The target is large ribosomal subunit protein bL9 from Bacillota.

Target sequence: MKVILLQDVKNVGKKNEVIEVSDGYANNFLIKKGLAVAQTKGTLNELNKLKEEERKRDIQNREQAMQLKEKLKNIHLLFEEPAGKEGKLHHAITAKMIEEQLKNQYGIVIDKKNIKNFVPLKAVGEAIFEVVLYKDITAKIEIEVIEKHN

Starting binder sequence: DLIEEALEEFMEEMAKYMLLAAKAADKKMLEAVEKALEKFEKSFEAFKRLYRYIKRAGVSRKHQDQADILYEAYKNAEKLIKKKIEELRAQ

A model of the two together, with the target as the first chain:
Amino acid sequence: MKVILLQDVKNVGKKNEVIEVSDGYANNFLIKKGLAVAQTKGTLNELNKLKEEERKRDIQNREQAMQLKEKLKNIHLLFEEPAGKEGKLHHAITAKMIEEQLKNQYGIVIDKKNIKNFVPLKAVGEAIFEVVLYKDITAKIEIEVIEKHN
Amino acid sequence: DLIEEALEEFMEEMAKYMLLAAKAADKKMLEAVEKALEKFEKSFEAFKRLYRYIKRAGVSRKHQDQADILYEAYKNAEKLIKKKIEELRAQ
Repeated sequence: MKVILLQDVKNVGKKNEVIEVSDGYANNFLIKKGLAVAQTKGTLNELNKLKEEERKRDIQNREQAMQLKEKLKNIHLLFEEPAGKEGKLHHAITAKMIEEQLKNQYGIVIDKKNIKNFVPLKAVGEAIFEVVLYKDITAKIEIEVIEKHN
Repeated sequence: DLIEEALEEFMEEMAKYMLLAAKAADKKMLEAVEKALEKFEKSFEAFKRLYRYIKRAGVSRKHQDQADILYEAYKNAEKLIKKKIEELRAQ
């Protein structure tokens, strides 16, 4: 019997996959548990619609991420902050501050949680952070912290 | 066989609303998941009427077993969709 999986099933298959299994396994486990449905013309049509929409959405998201990557390539995020001896900042620059500064100065929206391996900046100088924009598409954020005068 | 055809139609209807609910949940569209659940539950109520007929009418053992499997599938699928709604509401 062919079935369409409605979620990942360990050692069986992945969500939206069509698999062939014994009738007993399909009926008494997969279908009964709500993990799969029988493959019919109607259920296959709904699955194909879902797959097509996911593919279109993935393409759109990749295009948007690549456009954002190009925008980030052309910017240099500047922070002017009070600093003490040896260039130590009085207040570390957080991921939230980077998120806000990108939005305020360049109108660029990113999610601070997607900044990879972030460590708050505690001194003047240059830093580069990577941000995940979509799946395998990443970009670099170039940051410079300088001492504020006055 | 009218009973087998009816059971297949309910299986397809259940699957349709499960797939729609899963798609809406992936997009975090709470209202769309709730609408899919509403249609799913109407389908389940209609199926329960067929199920009661099958259990009372002395139909074949095959039809009774198929109906039992579909009944449990409806119950478990309803629980899964409701759990997803609760998760989306908590965000």

Every structure and binding outcome here comes from computation rather than experiment.

## Candidate 1: D26L

The binder's loop residue D26 forms a salt bridge with target K15. D26L is expected to weaken binding, so the starting design remains the current lead. The variant cannot be placed reliably on the target. Leucine cannot pair with a charge, which may account for the loss.

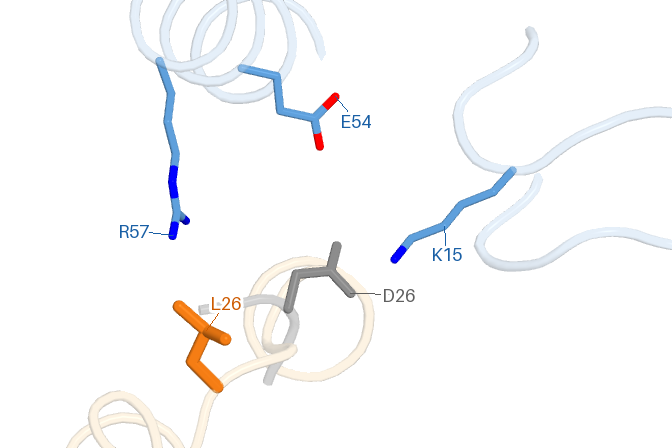
D26L is overlaid on the earlier pose, with the old side chain gray, the new one orange and target K15, E54 and R57 blue. The close-ups each come from a single predicted structure, whose polar contacts are dashed; the text goes by what most predictions agree on, which may be fewer bonds.

## Candidate 2: K16I

K16, in the binder's first helix, rests against target E46. With K16I, the binder is predicted to grip the target far better, and this candidate becomes the current lead. Isoleucine still meets E46, while binder L19 gains target V37 and T43, and binder A22 gains target L6. The salt bridge from binder D26 is lost. A branched nonpolar side chain may seat the helix more closely, outweighing that loss.

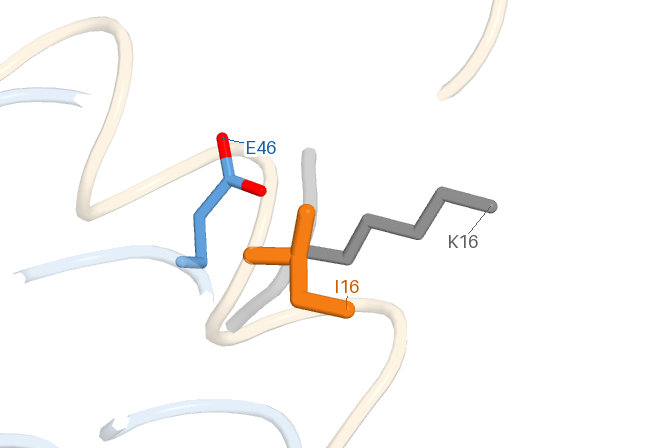
K16I is shown beside target E46.

## Candidate 3: I69L

I69, in the binder's third helix, lies against target N27. The prediction places I69L level with the current lead, and the edit is not kept. Leucine retains N27 and also reaches target K32, but the added contact apparently contributes little.

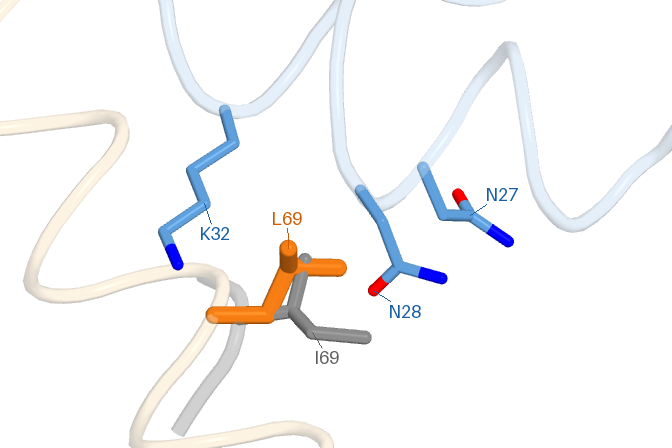
I69L is shown with target N27, N28 and K32.

## Candidate 4: E72D

Binder E72, a turn further along, leans on target K32. The E72D variant is modelled to bind less strongly than the current lead and is set aside. Aspartate keeps the contact and even forms a salt bridge with K32, so the contacts do not explain the decline.

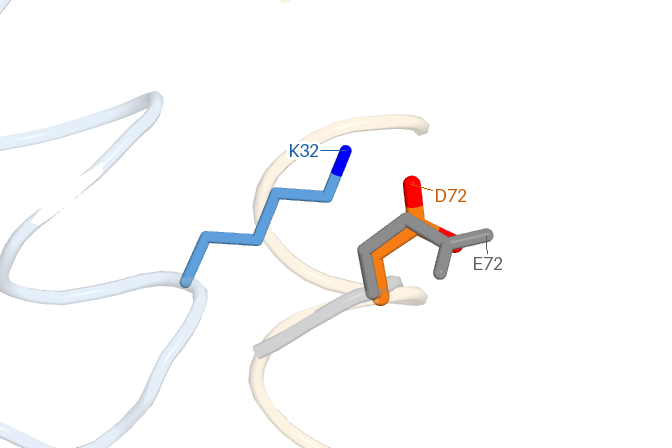
E72D is shown beside target K32.

## Candidate 5: L19I

L19, in the binder's first helix, touches target L6, V37, T43 and E46. L19I leaves the computed interaction essentially undisturbed, and leucine stays. Isoleucine gives up L6 but holds the others, suggesting some tolerance for a different hydrophobic shape.

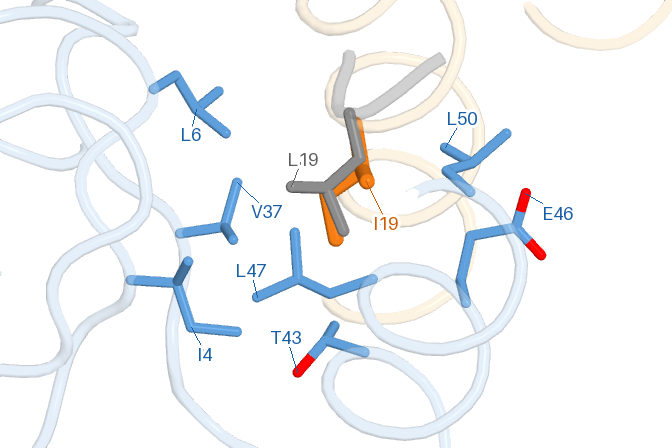
L19I is shown among target I4, L6, V37, T43, E46, L47 and L50.

## Candidate 6: M11V/E12Q/L80V

In the binder's first helix, M11 grazes target A38, and E12 hydrogen-bonds to target T40 and the backbone of G42. In its third helix, L80 meets target G34. Against the current lead, M11V/E12Q/L80V is predicted to be far worse and is discarded. No dependable bound arrangement emerges. The shorter valines may cost packing, but this candidate cannot separate the edits' effects.

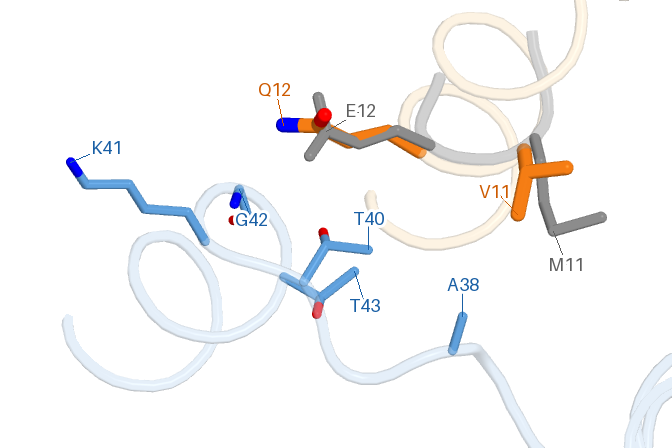
M11V/E12Q is shown with target A38, T40, K41, G42 and T43.

## Candidate 7: K23F

K23, late in the binder's first helix, touches target L50 and forms a salt bridge with target E54. K23F is expected to improve binding and joins K16I in the current lead. The ring contacts target N16, L47, L50, K51 and E54. Covering the leucines and the nonpolar parts of their neighbours is probably worth more than the charge pair it replaces.

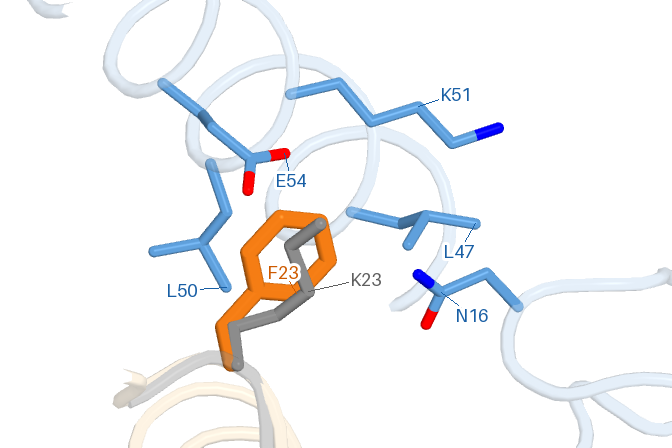
K23F is shown among target N16, L47, L50, K51 and E54.

## Candidate 8: L19V

Binder L19 still sits against target L6, V37, T43 and E46. With L19V, the modelled grip is about the same, and the edit is not adopted. Valine loses L6 and V37 but picks up target L47, while binder F23 loses target K51 and E54. Binder M11, E12 and I16 gain contacts with target I31, T40 and G42, respectively, which may compensate.

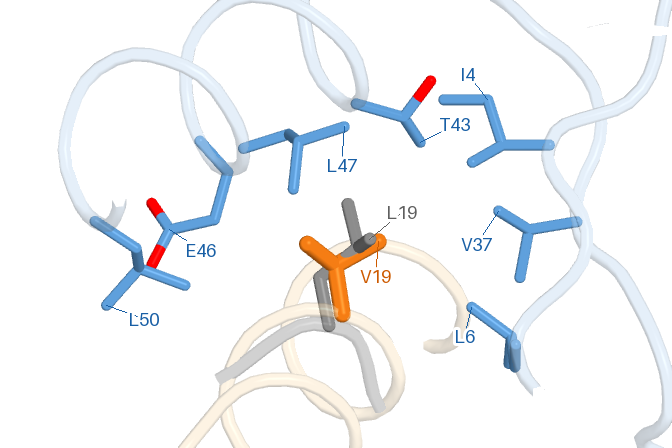
L19V is shown among target I4, L6, V37, T43, E46, L47 and L50.

## Candidate 9: A15M/A22W/N76E

In the binder's first helix, A15 touches target V37, while A22 touches target L6 and makes a backbone hydrogen bond to target K15. In its third helix, N76 meets target K33 and hydrogen-bonds to the backbone of target K32. The calculation places A15M/A22W/N76E far below the current lead, which stands.

M15 reaches target V37, A38 and T43, W22 retains only L6, and E76 merely brushes K32. Binder M18 loses target L6 and G34. Added bulk may displace the first helix, and glutamate cannot donate a hydrogen bond as asparagine can, but neither cause is isolated.

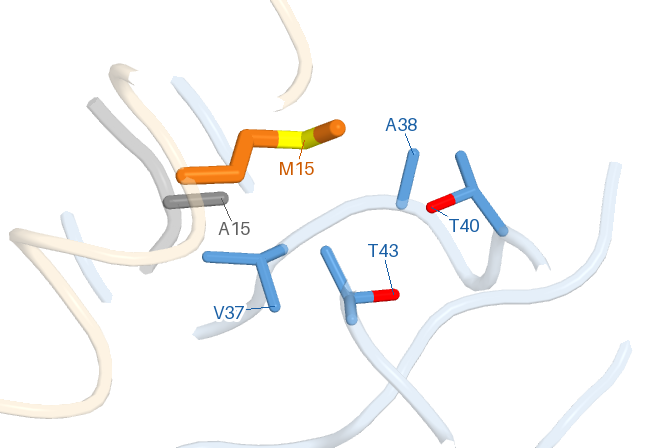
A15M is shown with target V37, A38, T40 and T43.

## Candidate 10: A15G/L20K/A22E

Along the binder's first helix, A15 touches target V37, L20 skims target L50, and A22 engages target L6 and K15. The A15G/L20K/A22E variant is predicted to bind more strongly than the current lead and replaces it.

K20 forms a salt bridge with target E46, despite the like charge of target K49 nearby. E22 forms another with K15 while keeping L6. G15 makes only slight contact with target V37 and T43, and binder M11 and E12 gain packing on the target. Complementary charges and a closer approach could both help, although no single edit can be credited.

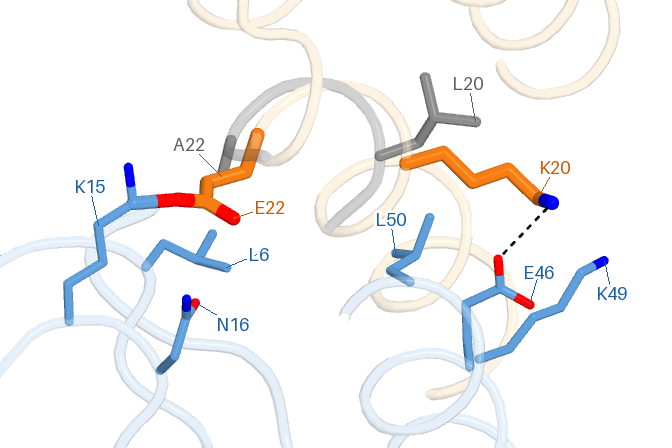
L20K/A22E is shown with target L6, K15, N16, E46, K49 and L50.

## Candidate 11: E22N

Binder E22 now lies against target L6 and pairs with target K15. E22N leaves the predicted interaction much as it is, so glutamate stays. Asparagine loses K15 but keeps L6 and hydrogen-bonds to its backbone, plausibly exchanging one polar interaction for another of similar value.

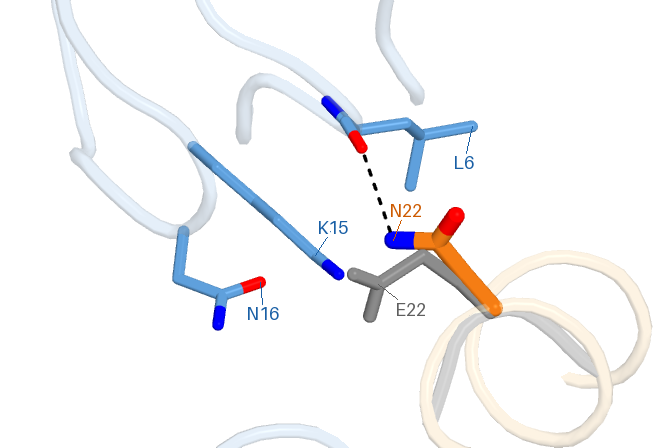
E22N is shown with target L6, K15 and N16.

## Candidate 12: M29Y

M29, in the binder's second helix, rests on target R57. M29Y is computed to be roughly equivalent to the current lead and is not carried forward. Tyrosine keeps the contact and adds a hydrogen bond to R57, whose benefit may be offset by displacing water from both groups.

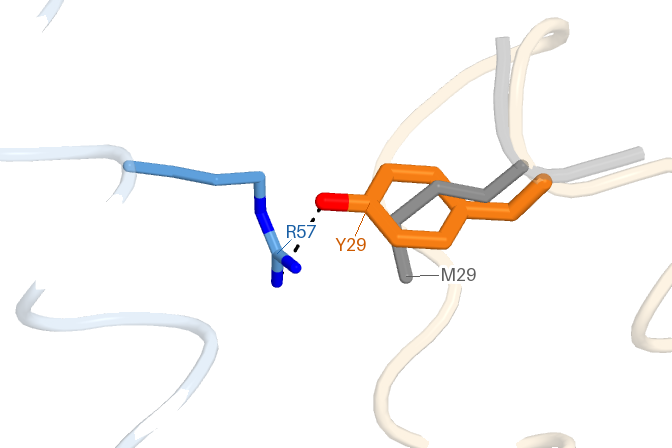
M29Y is shown beside target R57.

## Candidate 13: E12Q

Binder E12 fits against target T40 and G42, hydrogen-bonding to the former and to the latter's backbone. E12Q is expected to leave binding about as it is and is not kept. Glutamine preserves all these contacts, so the charge seems dispensable. This hints that the valine edits drive the loss in candidate 6, although the surrounding sequence differs.

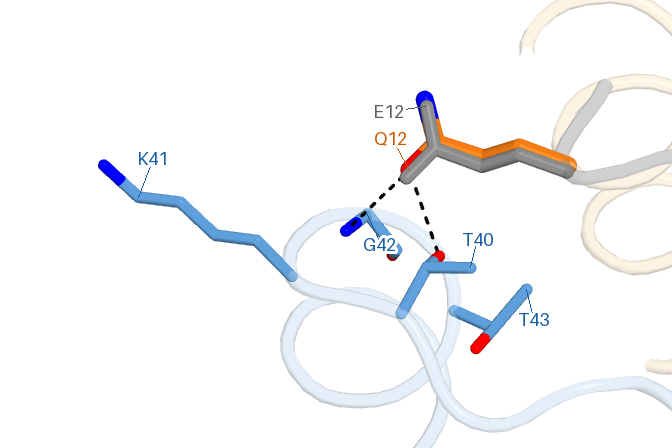
E12Q is shown with target T40, K41, G42 and T43.

## Candidate 14: E12K/L19M/F23L

Binder E12 hydrogen-bonds to target T40 and G42, binder L19 spans target L6, V37, T43, E46 and L47, and binder F23 covers the patch around target L50. With E12K/L19M/F23L, the predicted grip is far worse, and the current lead stands.

K12 loses the hydrogen bonds, M19 trades L6 for target I4, and L23 touches only target E46 and L50. Losing polar anchoring together with aromatic coverage probably loosens the helix, though each edit's share is unknown.

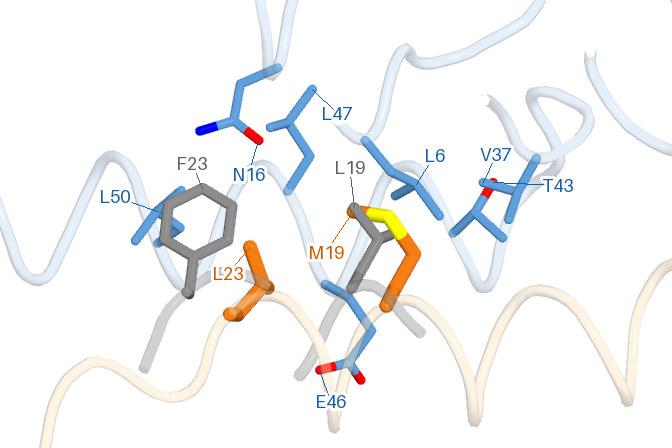
L19M/F23L is shown with target L6, N16, V37, T43, E46, L47 and L50.

## Candidate 15: M18T/A73L/N76W

M18, in the binder's first helix, contacts target L6, G34 and V37. In its third helix, A73 sits against target I31 and K32, and N76 hydrogen-bonds to the K32 backbone. The prediction puts M18T/A73L/N76W far below the current lead, and the edits are dropped. The variant has no reliable placement, so its contacts are unknown. Lost methionine packing, crowding by larger side chains and a missing hydrogen bond are all possible causes.

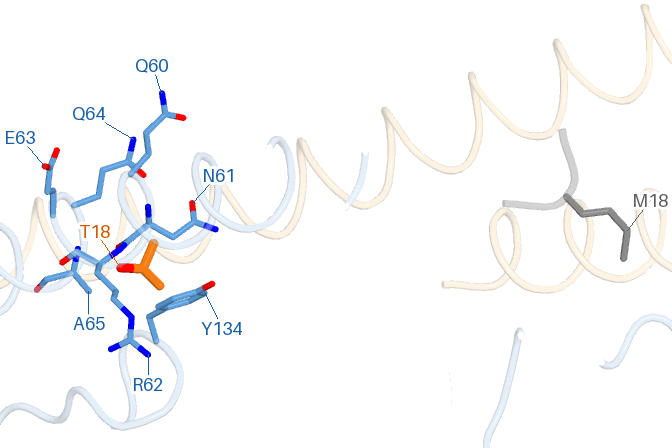
M18T is overlaid on the earlier pose, with target Q60, N61, R62, E63, Q64, A65 and Y134 drawn.

## Candidate 16: A73Q

Binder A73 presents its methyl group to target I31 and K32. The A73Q variant is modelled to bind about as strongly as the current lead and is not retained. Glutamine keeps both contacts and hydrogen-bonds to the side chain and backbone of target N27. However, binder E22, E72 and L80 lose packing against target K15, K32 and G34, respectively, which may cancel the gain.

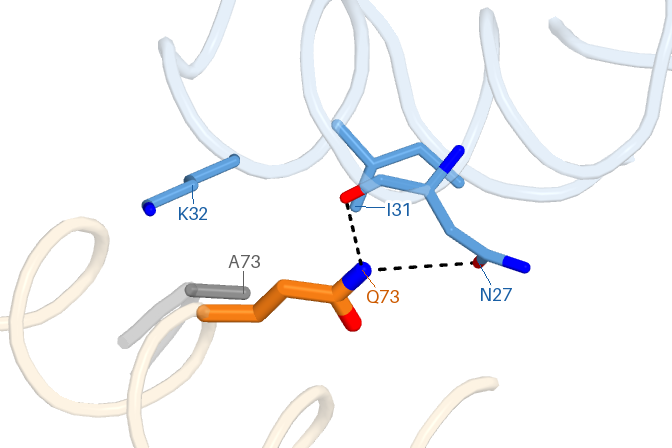
A73Q is shown with target N27, I31 and K32.

## What the target favors

The best design is candidate 10, which carries A15G/K16I/L20K/A22E/K23F and is predicted to bind far better than the starting design.

Final binder sequence: DLIEEALEEFMEEMGIYMLKAEFAADKKMLEAVEKALEKFEKSFEAFKRLYRYIKRAGVSRKHQDQADILYEAYKNAEKLIKKKIEELRAQ

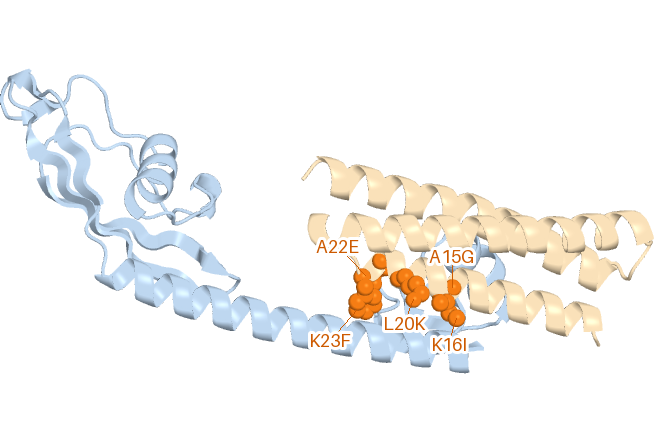
The final complex shows the target in pale blue and the binder in pale orange, with side chains that differ from the start as orange spheres.

The predictions favor a first helix that lays a nonpolar face across target L6, V37, T43, L47 and L50. The clearest support is for isoleucine at binder position 16 and phenylalanine at 23. Binder M18 and L19 complete this face, with isoleucine or valine tolerated at 19.

Around it, the predictions favor glutamate or glutamine at binder position 12 for hydrogen bonding, and the combination of glycine at 15, lysine at 20 and glutamate at 22, where asparagine serves about as well. In the third helix, glutamate is preferred to aspartate at 72, and N76 supplies a hydrogen bond to the target's backbone. Extra contacts from binder positions 29, 69 and 73 bring no clear predicted gain.

The predictions disfavor leucine at binder position 26, as tested in the starting design. They also disfavor combinations that add bulk at 15 and 22, shorten 11 and 80, shrink M18 or F23, or replace N76, although these warnings rest on grouped edits.